# Mutating a helical minibinder against a DUF222 protein

A tryptophan near the end of the chain marks this site, a patch of aromatic and aliphatic side chains bordered by polar ones. The target was a DUF222 domain-containing protein from Mycolicibacterium mucogenicum, possibly one domain of it, and the binder had two helices and 63 residues.

Target: MGLTDPAAVEEAYAAYEAAQARLATLDYSGLPIAALLGLLSRRETLRCTAEAVDHQILTAAQTQATAKEIGAKDWPEVLHVRHRISREEARRRVRDTDNLGPRSAITGEPLGPVWELVAAAVAEGAINAEHIAVITWFFGKLPLWAADPI

Starting binder: MMSKEEFKEKAYEILEKLIALMIEQRFNPDNKEEYKEYLKEVAGIMSEFEKLLKEFRKESKKQ

Predicted complex (target, then binder):
Amino acid sequence: MGLTDPAAVEEAYAAYEAAQARLATLDYSGLPIAALLGLLSRRETLRCTAEAVDHQILTAAQTQATAKEIGAKDWPEVLHVRHRISREEARRRVRDTDNLGPRSAITGEPLGPVWELVAAAVAEGAINAEHIAVITWFFGKLPLWAADPI
Amino acid sequence: MMSKEEFKEKAYEILEKLIALMIEQRFNPDNKEEYKEYLKEVAGIMSEFEKLLKEFRKESKKQ
Repeated sequence: MGLTDPAAVEEAYAAYEAAQARLATLDYSGLPIAALLGLLSRRETLRCTAEAVDHQILTAAQTQATAKEIGAKDWPEVLHVRHRISREEARRRVRDTDNLGPRSAITGEPLGPVWELVAAAVAEGAINAEHIAVITWFFGKLPLWAADPI
Repeated sequence: MMSKEEFKEKAYEILEKLIALMIEQRFNPDNKEEYKEYLKEVAGIMSEFEKLLKEFRKESKKQ
């Protein structure tokens, strides 16, 4: 397990941003349709995997501070105001983070996410937010005593 | 009469089927017939779960 390395985080995000900027300048019009559809699929996979990173970052933020300490009534409000996204989308992101983000025991020992199977699939890009919504529906129908980590 | 333990085992078997199906079918974008089969299977799994819920609620209590 590595320790937090702020320089490594900054370097990785700088490299990622540079790569994205380059992708935005490419001319895709000369690629055959099969290649274009393949790129769209690759971008959808990346969109799914990007949410796994979001879950890690938001979980870390929630561990360090309450929403009140940041000037909001709750975490959905933090995201709603900061990102200019709908309250519904903000609630979705926080709910998904609660189920899919990493956890730690009170002793500091790492625990897997509440839905570890789903979190692994998101990290691999196999499951998107719409699939997660169906799984959330399933757990919403369960009595509370039946809702175990998976 | 279905126990809480039995209900939970059956519910999680259904959930495992649903998740496996979603993962298996997530990246099959150009096959309309397979997508139709996927949707039918998802609907069947969801119906199986609702039936299980109905049976458990009827046998256990009215809530």

Structures and outcomes were computed rather than measured, with each mutant's effect inferred from a predicted complex. Mutations always refer to the binder, and each mutant was compared with the parent sequence, the best design up to that point.

## 1. I19L, K32A

Given I19L and K32A, the model expected improved binding, and both were carried forward. In helix 1, Leu19 kept the isoleucine's contact with target Ile135 but left target Leu117, while binder Leu18 gained target Val134. Position 32 had no steady contact either way. Leucine and alanine both favor helices, which may have helped.

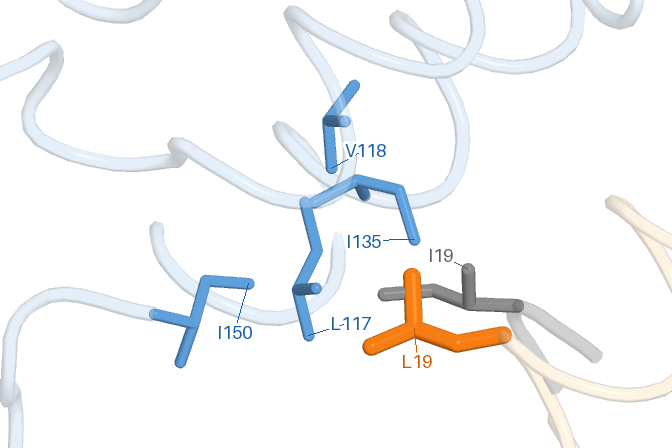
I19L near target Leu117 and Ile135, with the old side chain gray, the new one orange and target residues blue. Dashes in these pictures mark polar contacts in a single prediction; the text goes by what most predictions agree on, which may be fewer bonds.

## 2. K4L, L15F, L18R

Benchmarked against the parent sequence, the K4L, L15F, L18R mutant ranked far lower for predicted binding, with no reliable pose. In helix 1, Lys4 had touched target Trp145, Leu15 target Phe138, Phe139 and Ile150, and Leu18 target Val134 and Ile135. Added bulk or charge on this hydrophobic face could have been responsible.

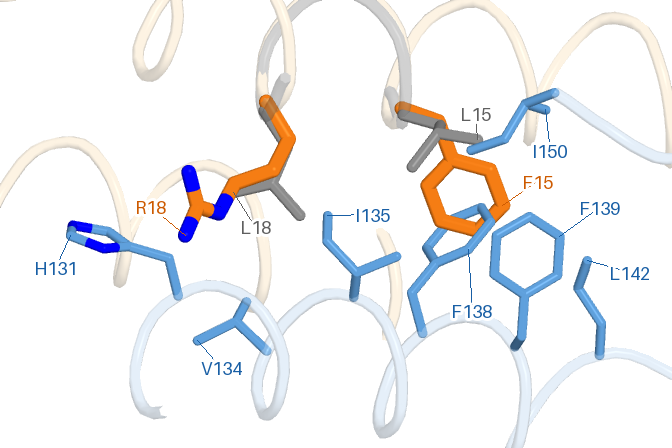
L15F and L18R, laid onto the earlier pose, near target Val134, Ile135 and Phe138.

## 3. Y12P, P29M, M46L

Once Y12P, P29M and M46L were introduced, predicted binding became much weaker and the binder's placement uncertain. Tyr12 had hydrogen-bonded to the backbone of target Ala146 and Asp148; proline cannot do this and also disrupts helices. Loop residue Pro29 had only grazed target Ser41, and Met46 in helix 2 had rested on target Trp137.

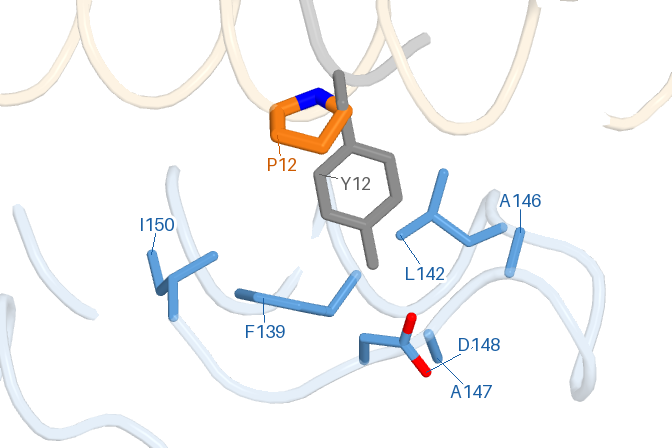
Y12P near target Leu142, Ala146 and Asp148.

## 4. L19A, F27D, F49T

With L19A, F27D and F49T, the model expected greatly diminished binding and found no dependable pose. Phe49 in helix 2 had spanned target Trp137, Phe138, Lys141 and Leu142. Leu19 had met target Ile135, and Phe27 a patch including target Glu44 and His131. All the replacements were smaller, probably removing too much nonpolar surface.

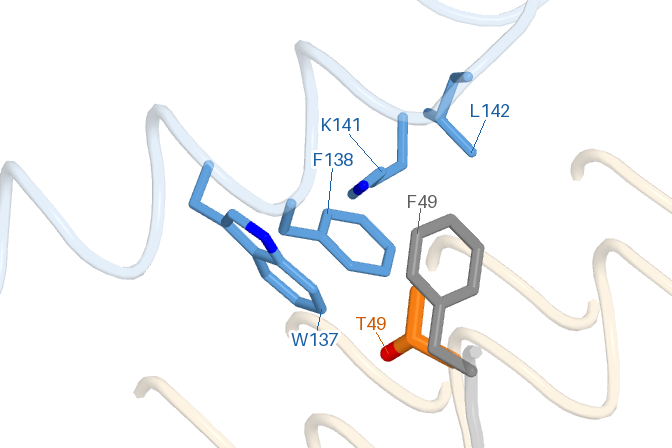
F49T near target Trp137, Phe138, Lys141 and Leu142.

## 5. L18M, Q25D, I45L

The L18M, Q25D, I45L mutant ranked higher for predicted binding and became the parent sequence. Position 18 moved from target Val134 and Ile135 to Phe138, an aromatic partner that suits flexible methionine. Binder Tyr12 regained target Phe139. Neither Asp25 nor Leu45 made steady contact, though indirect contributions remained possible.

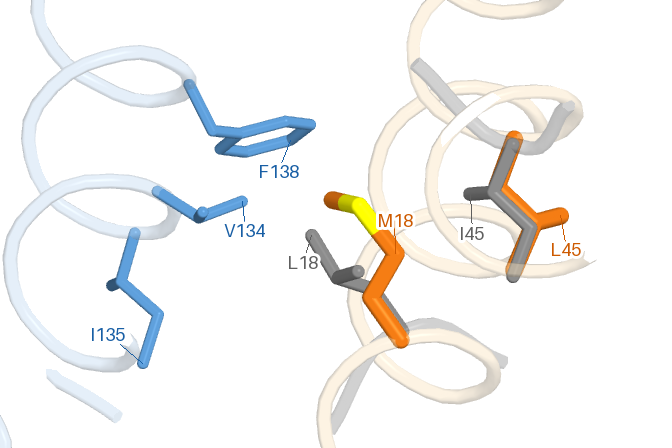
L18M and I45L, with target Val134, Ile135 and Phe138.

## 6. F7L, Y38G

F7L and Y38G made a much weaker predicted binder that could not be placed confidently. Phe7 in helix 1 had lain against target Leu142, Pro143 and Trp145, good partners for a flat ring. Tyr38 had only brushed target His131, but glycine there may have destabilized helix 2.

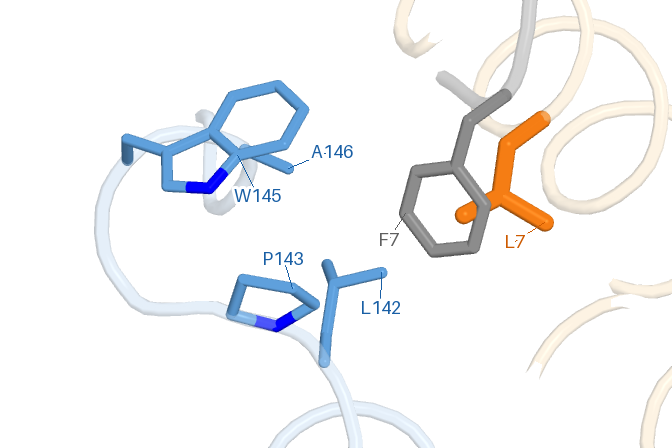
F7L, laid onto the earlier pose, near target Leu142, Pro143 and Trp145.

## 7. F7E, K8R

Given F7E and K8R, expected binding fell sharply, without a trustworthy pose. Lys8 had formed a salt bridge with target Asp148, which arginine could in principle preserve. Replacing the Phe7 ring with a charge in nonpolar surroundings was the likelier cause.

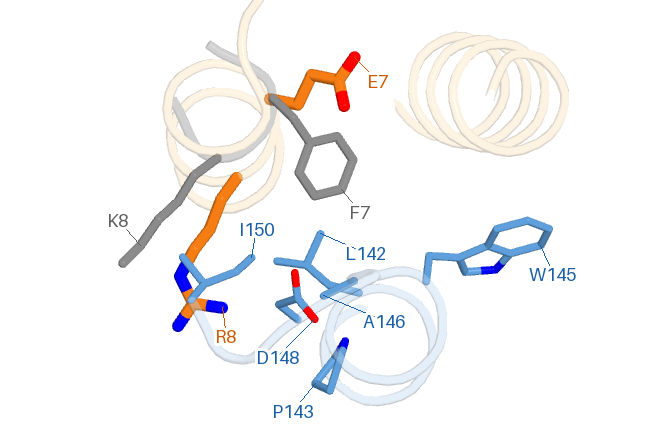
K8R and F7E near target Leu142, Trp145 and Asp148.

## 8. L15F, M22N, M46K

Against the parent sequence, L15F, M22N and M46K ranked far lower for predicted binding. Phe15 traded target Ile150 for Ile135. Met22 in helix 1 had covered target His131, Val134 and Ile135, whereas the short, polar Asn22 made only a backbone hydrogen bond to His131. Lys46 kept target Trp137 but lost Val134. Poorer hydrophobic packing was a plausible explanation.

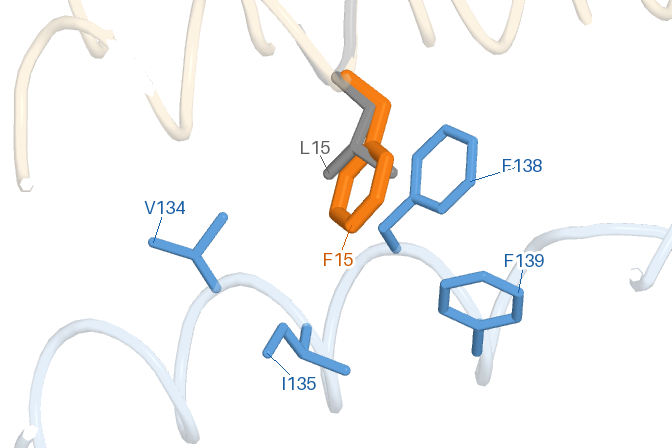
L15F, with the old binder laid onto the new pose, near target Ile135, Phe138 and Phe139.

## 9. K4E, F27Q

Once K4E and F27Q were introduced, predicted binding tightened, and both were retained. Glu4 lay against target Trp145 as lysine had. Phe27 no longer had a steady contact in the parent sequence, and Gln27 made none. Nearby, binder Asp25 gained a hydrogen bond to target His131 and binder Arg26 settled against the same ring, so the benefit may have been indirect.

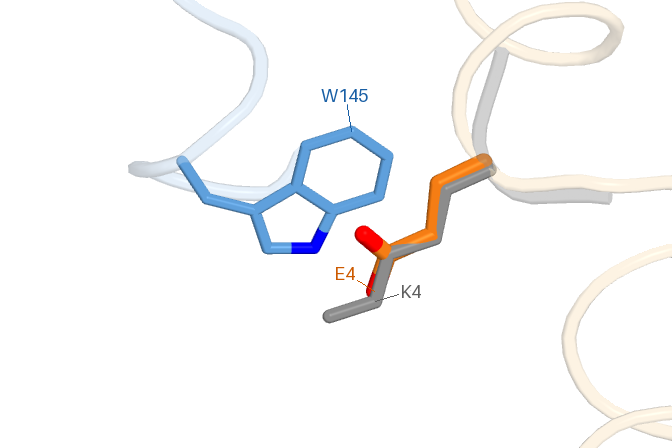
K4E beside target Trp145.

## 10. M46R, L53M, R57F

With M46R, L53M and R57F, the model expected far poorer binding. In helix 2, Arg46 still met target Trp137 and Met53 still met target Lys141. Position 57 went from grazing Lys141 to resting on target Pro143. These contacts did not explain the drop.

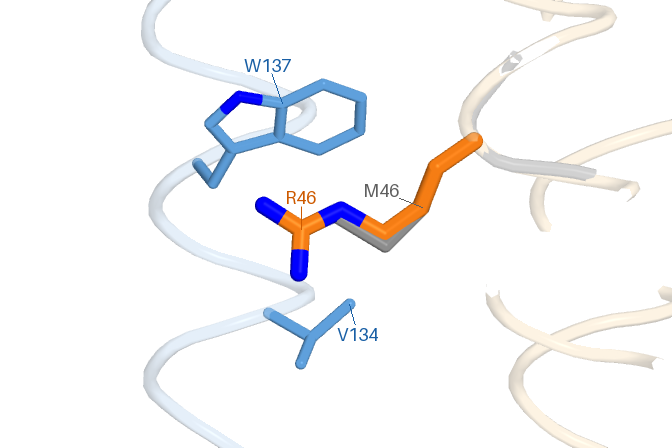
M46R near target Val134 and Trp137.

## 11. E4I, F49Y, F56H

The E4I, F49Y, F56H mutant ranked far lower for predicted binding. Ile4 and His56 both stayed on target Trp145. Tyr49 gained hydrogen bonds to the backbone of target Phe138 and Leu142 but stopped packing against Leu142, and binder Met18 and Leu19 lost contacts. The added polarity may have suited these surfaces poorly.

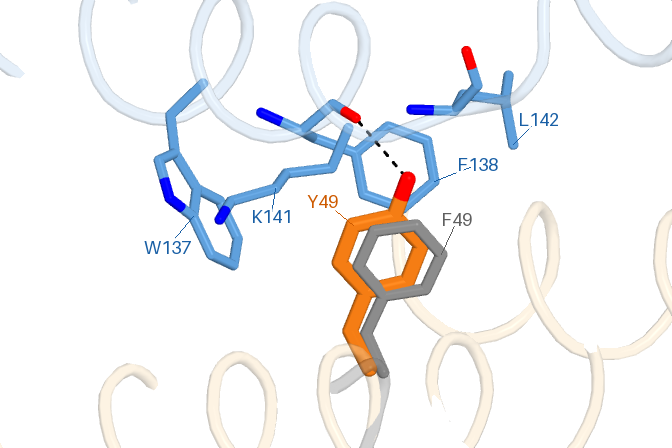
F49Y near target Trp137, Phe138, Lys141 and Leu142.

## 12. K8E, E50A

K8E and E50A left a much weaker predicted binder in a shifted pose. Glu8 lost the lysine's contact with target Ala146 and its salt bridge to Asp148, which would now be expected to repel it. Ala50 no longer reached target Trp137. Binder Phe7 and Tyr12 also lost part of their hold on the target loop.

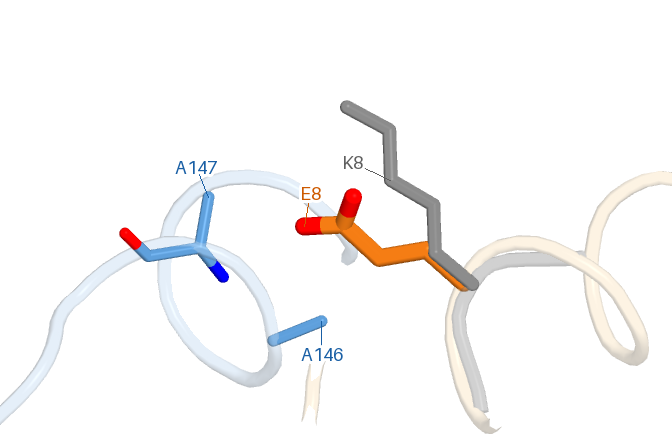
K8E, with the old binder laid onto the new pose, near target Ala146 and Ala147.

## 13. Y12L, L15F

Given Y12L and L15F, the model expected greatly diminished binding. Leu12 kept only target Ile150, losing Phe139, Leu142 and the backbone hydrogen bonds. Phe15 added target Val118, evidently without compensating. Every mutant carrying L15F fared badly, although it was never tested alone.

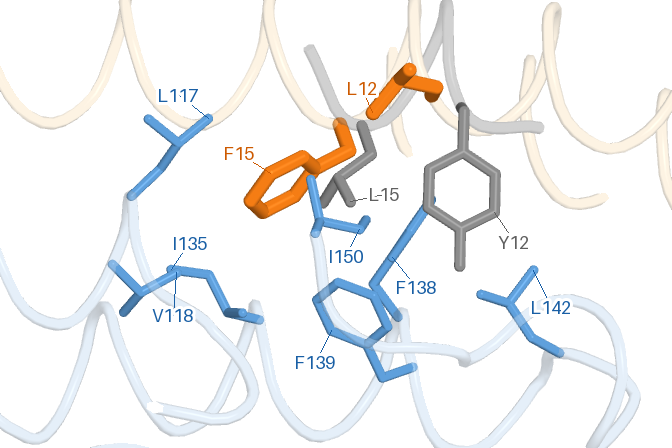
L15F and Y12L near target Val118, Phe139, Leu142 and Ile150.

## 14. P29K, E50Q

Compared with the parent sequence, P29K and E50Q ranked lower for predicted binding. Lys29 gained a hydrogen bond to target Thr45, and Gln50 stayed on target Trp137, but binder Asp25 lost its bond to target His131. Removing proline may have loosened the loop, and removing an acid near target Lys141 may also have mattered.

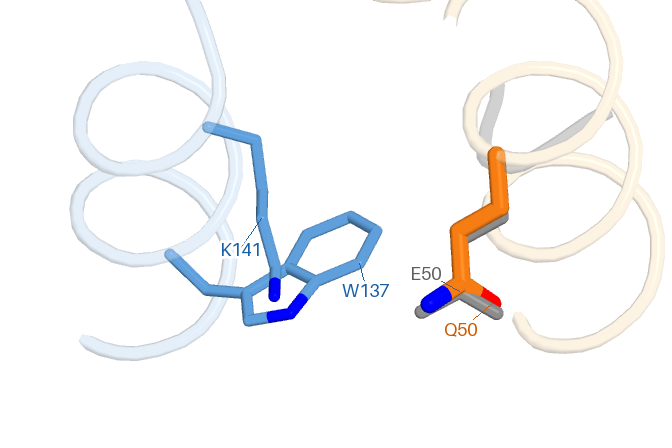
E50Q near target Trp137 and Lys141.

## 15. M22L, M46K

With M22L and M46K, predicted binding was neither appreciably tighter nor weaker, and the parent sequence was kept. Leu22 lost target Ile127 but preserved hydrophobic packing on His131, Val134 and Ile135. Lys46 stayed against target Trp137. This tolerance suggested that L15F or M22N, more than M46K, had hurt mutant 8.

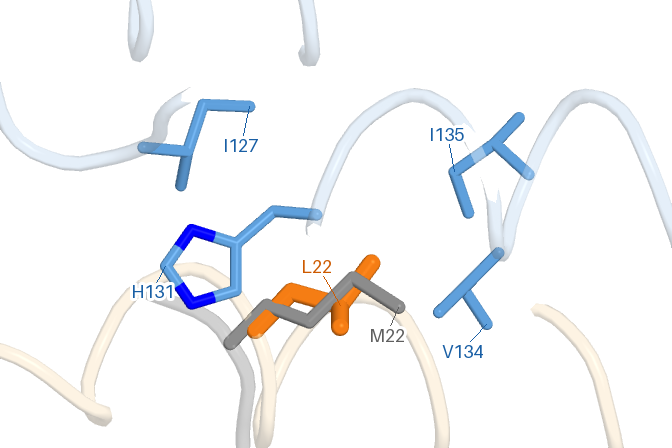
M22L near target Ile127, His131, Val134 and Ile135.

## 16. Y12W, R26I, R57S

Given Y12W, R26I and R57S, expected binding was far weaker. Trp12 touched target Pro149 and Ile150 but lost the tyrosine's hydrogen bonds. At the end of helix 1, Arg26 had bonded to target Thr45 and the Gly125 backbone; nonpolar Ile26 merely touched Ala126. Ser57 made no steady contact. Losing polar anchors at both ends of the site probably contributed.

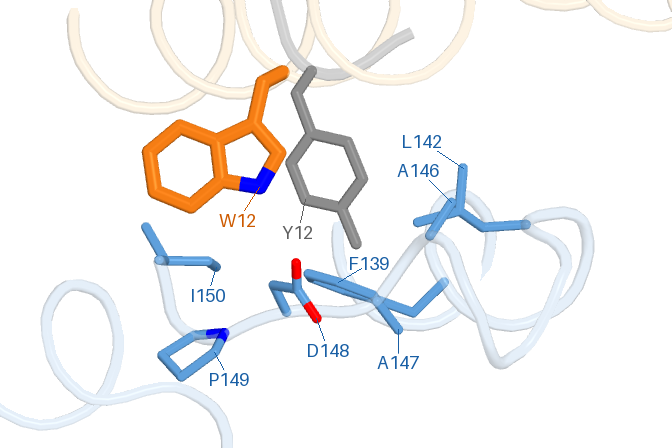
Y12W near target Ala146, Asp148, Pro149 and Ile150.

## 17. A11Y, M22Q, L53I

The A11Y, M22Q, L53I mutant ranked far lower for predicted binding, with no convincing pose. Ala11 in helix 1 had sat just within reach of target Phe138 and Leu142, perhaps leaving no room for tyrosine. M22Q put a polar group where methionine had met target Val134 and Ile135, and L53I changed the branching of a side chain against target Lys141.

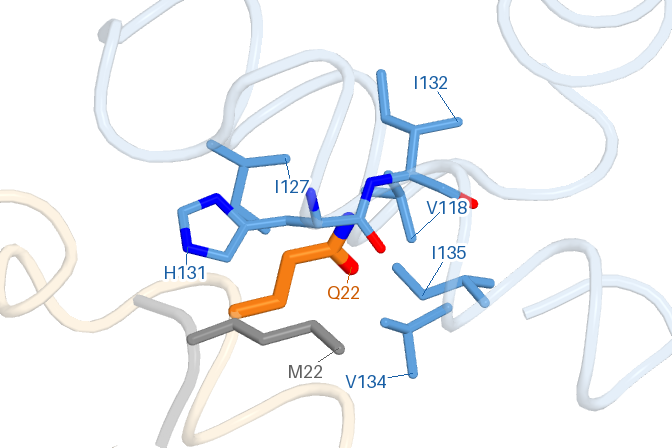
M22Q, laid onto the earlier pose, near target His131, Val134 and Ile135.

## What the target wants from a binder

Mutant 9 was the best design, carrying K4E, L18M, I19L, Q25D, F27Q, K32A and I45L. Its predicted binding was far better than that of the start, with a confidently modelled interface.

Final binder: MMSEEEFKEKAYEILEKMLALMIEDRQNPDNAEEYKEYLKEVAGLMSEFEKLLKEFRKESKKQ

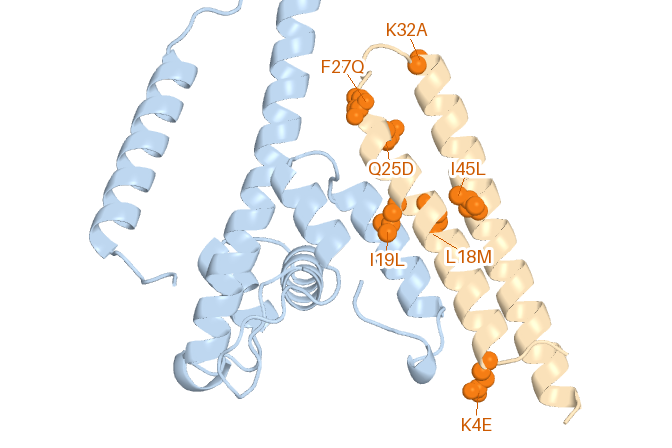
The final complex, with the target pale blue, the binder pale orange and side chains that differ from the start as orange spheres.

Because mutations came in groups, the preferences at single positions remain inferences. The predictions favored a hydrophobic face on helix 1, with Leu15, Met18, Leu19 and methionine or leucine at 22 covering target Val134, Ile135, Phe138 and Phe139. They also favored phenylalanine at binder position 7 against target Pro143 and Trp145, at 49 against Trp137 and Leu142, and at 56 against Trp145.

Polar anchors flanked this face. At one end, the predictions favored binder Lys8 paired with target Asp148 and binder Tyr12 bonded to the target loop's backbone. At the other, they favored binder Asp25 and Arg26 around target His131 and Thr45.

The predictions argued against extra bulk at binder positions 11 and 15, polar residues at 22, an acid at 8, proline or glycine within the helices, and replacing Phe7, Tyr12 or Phe49.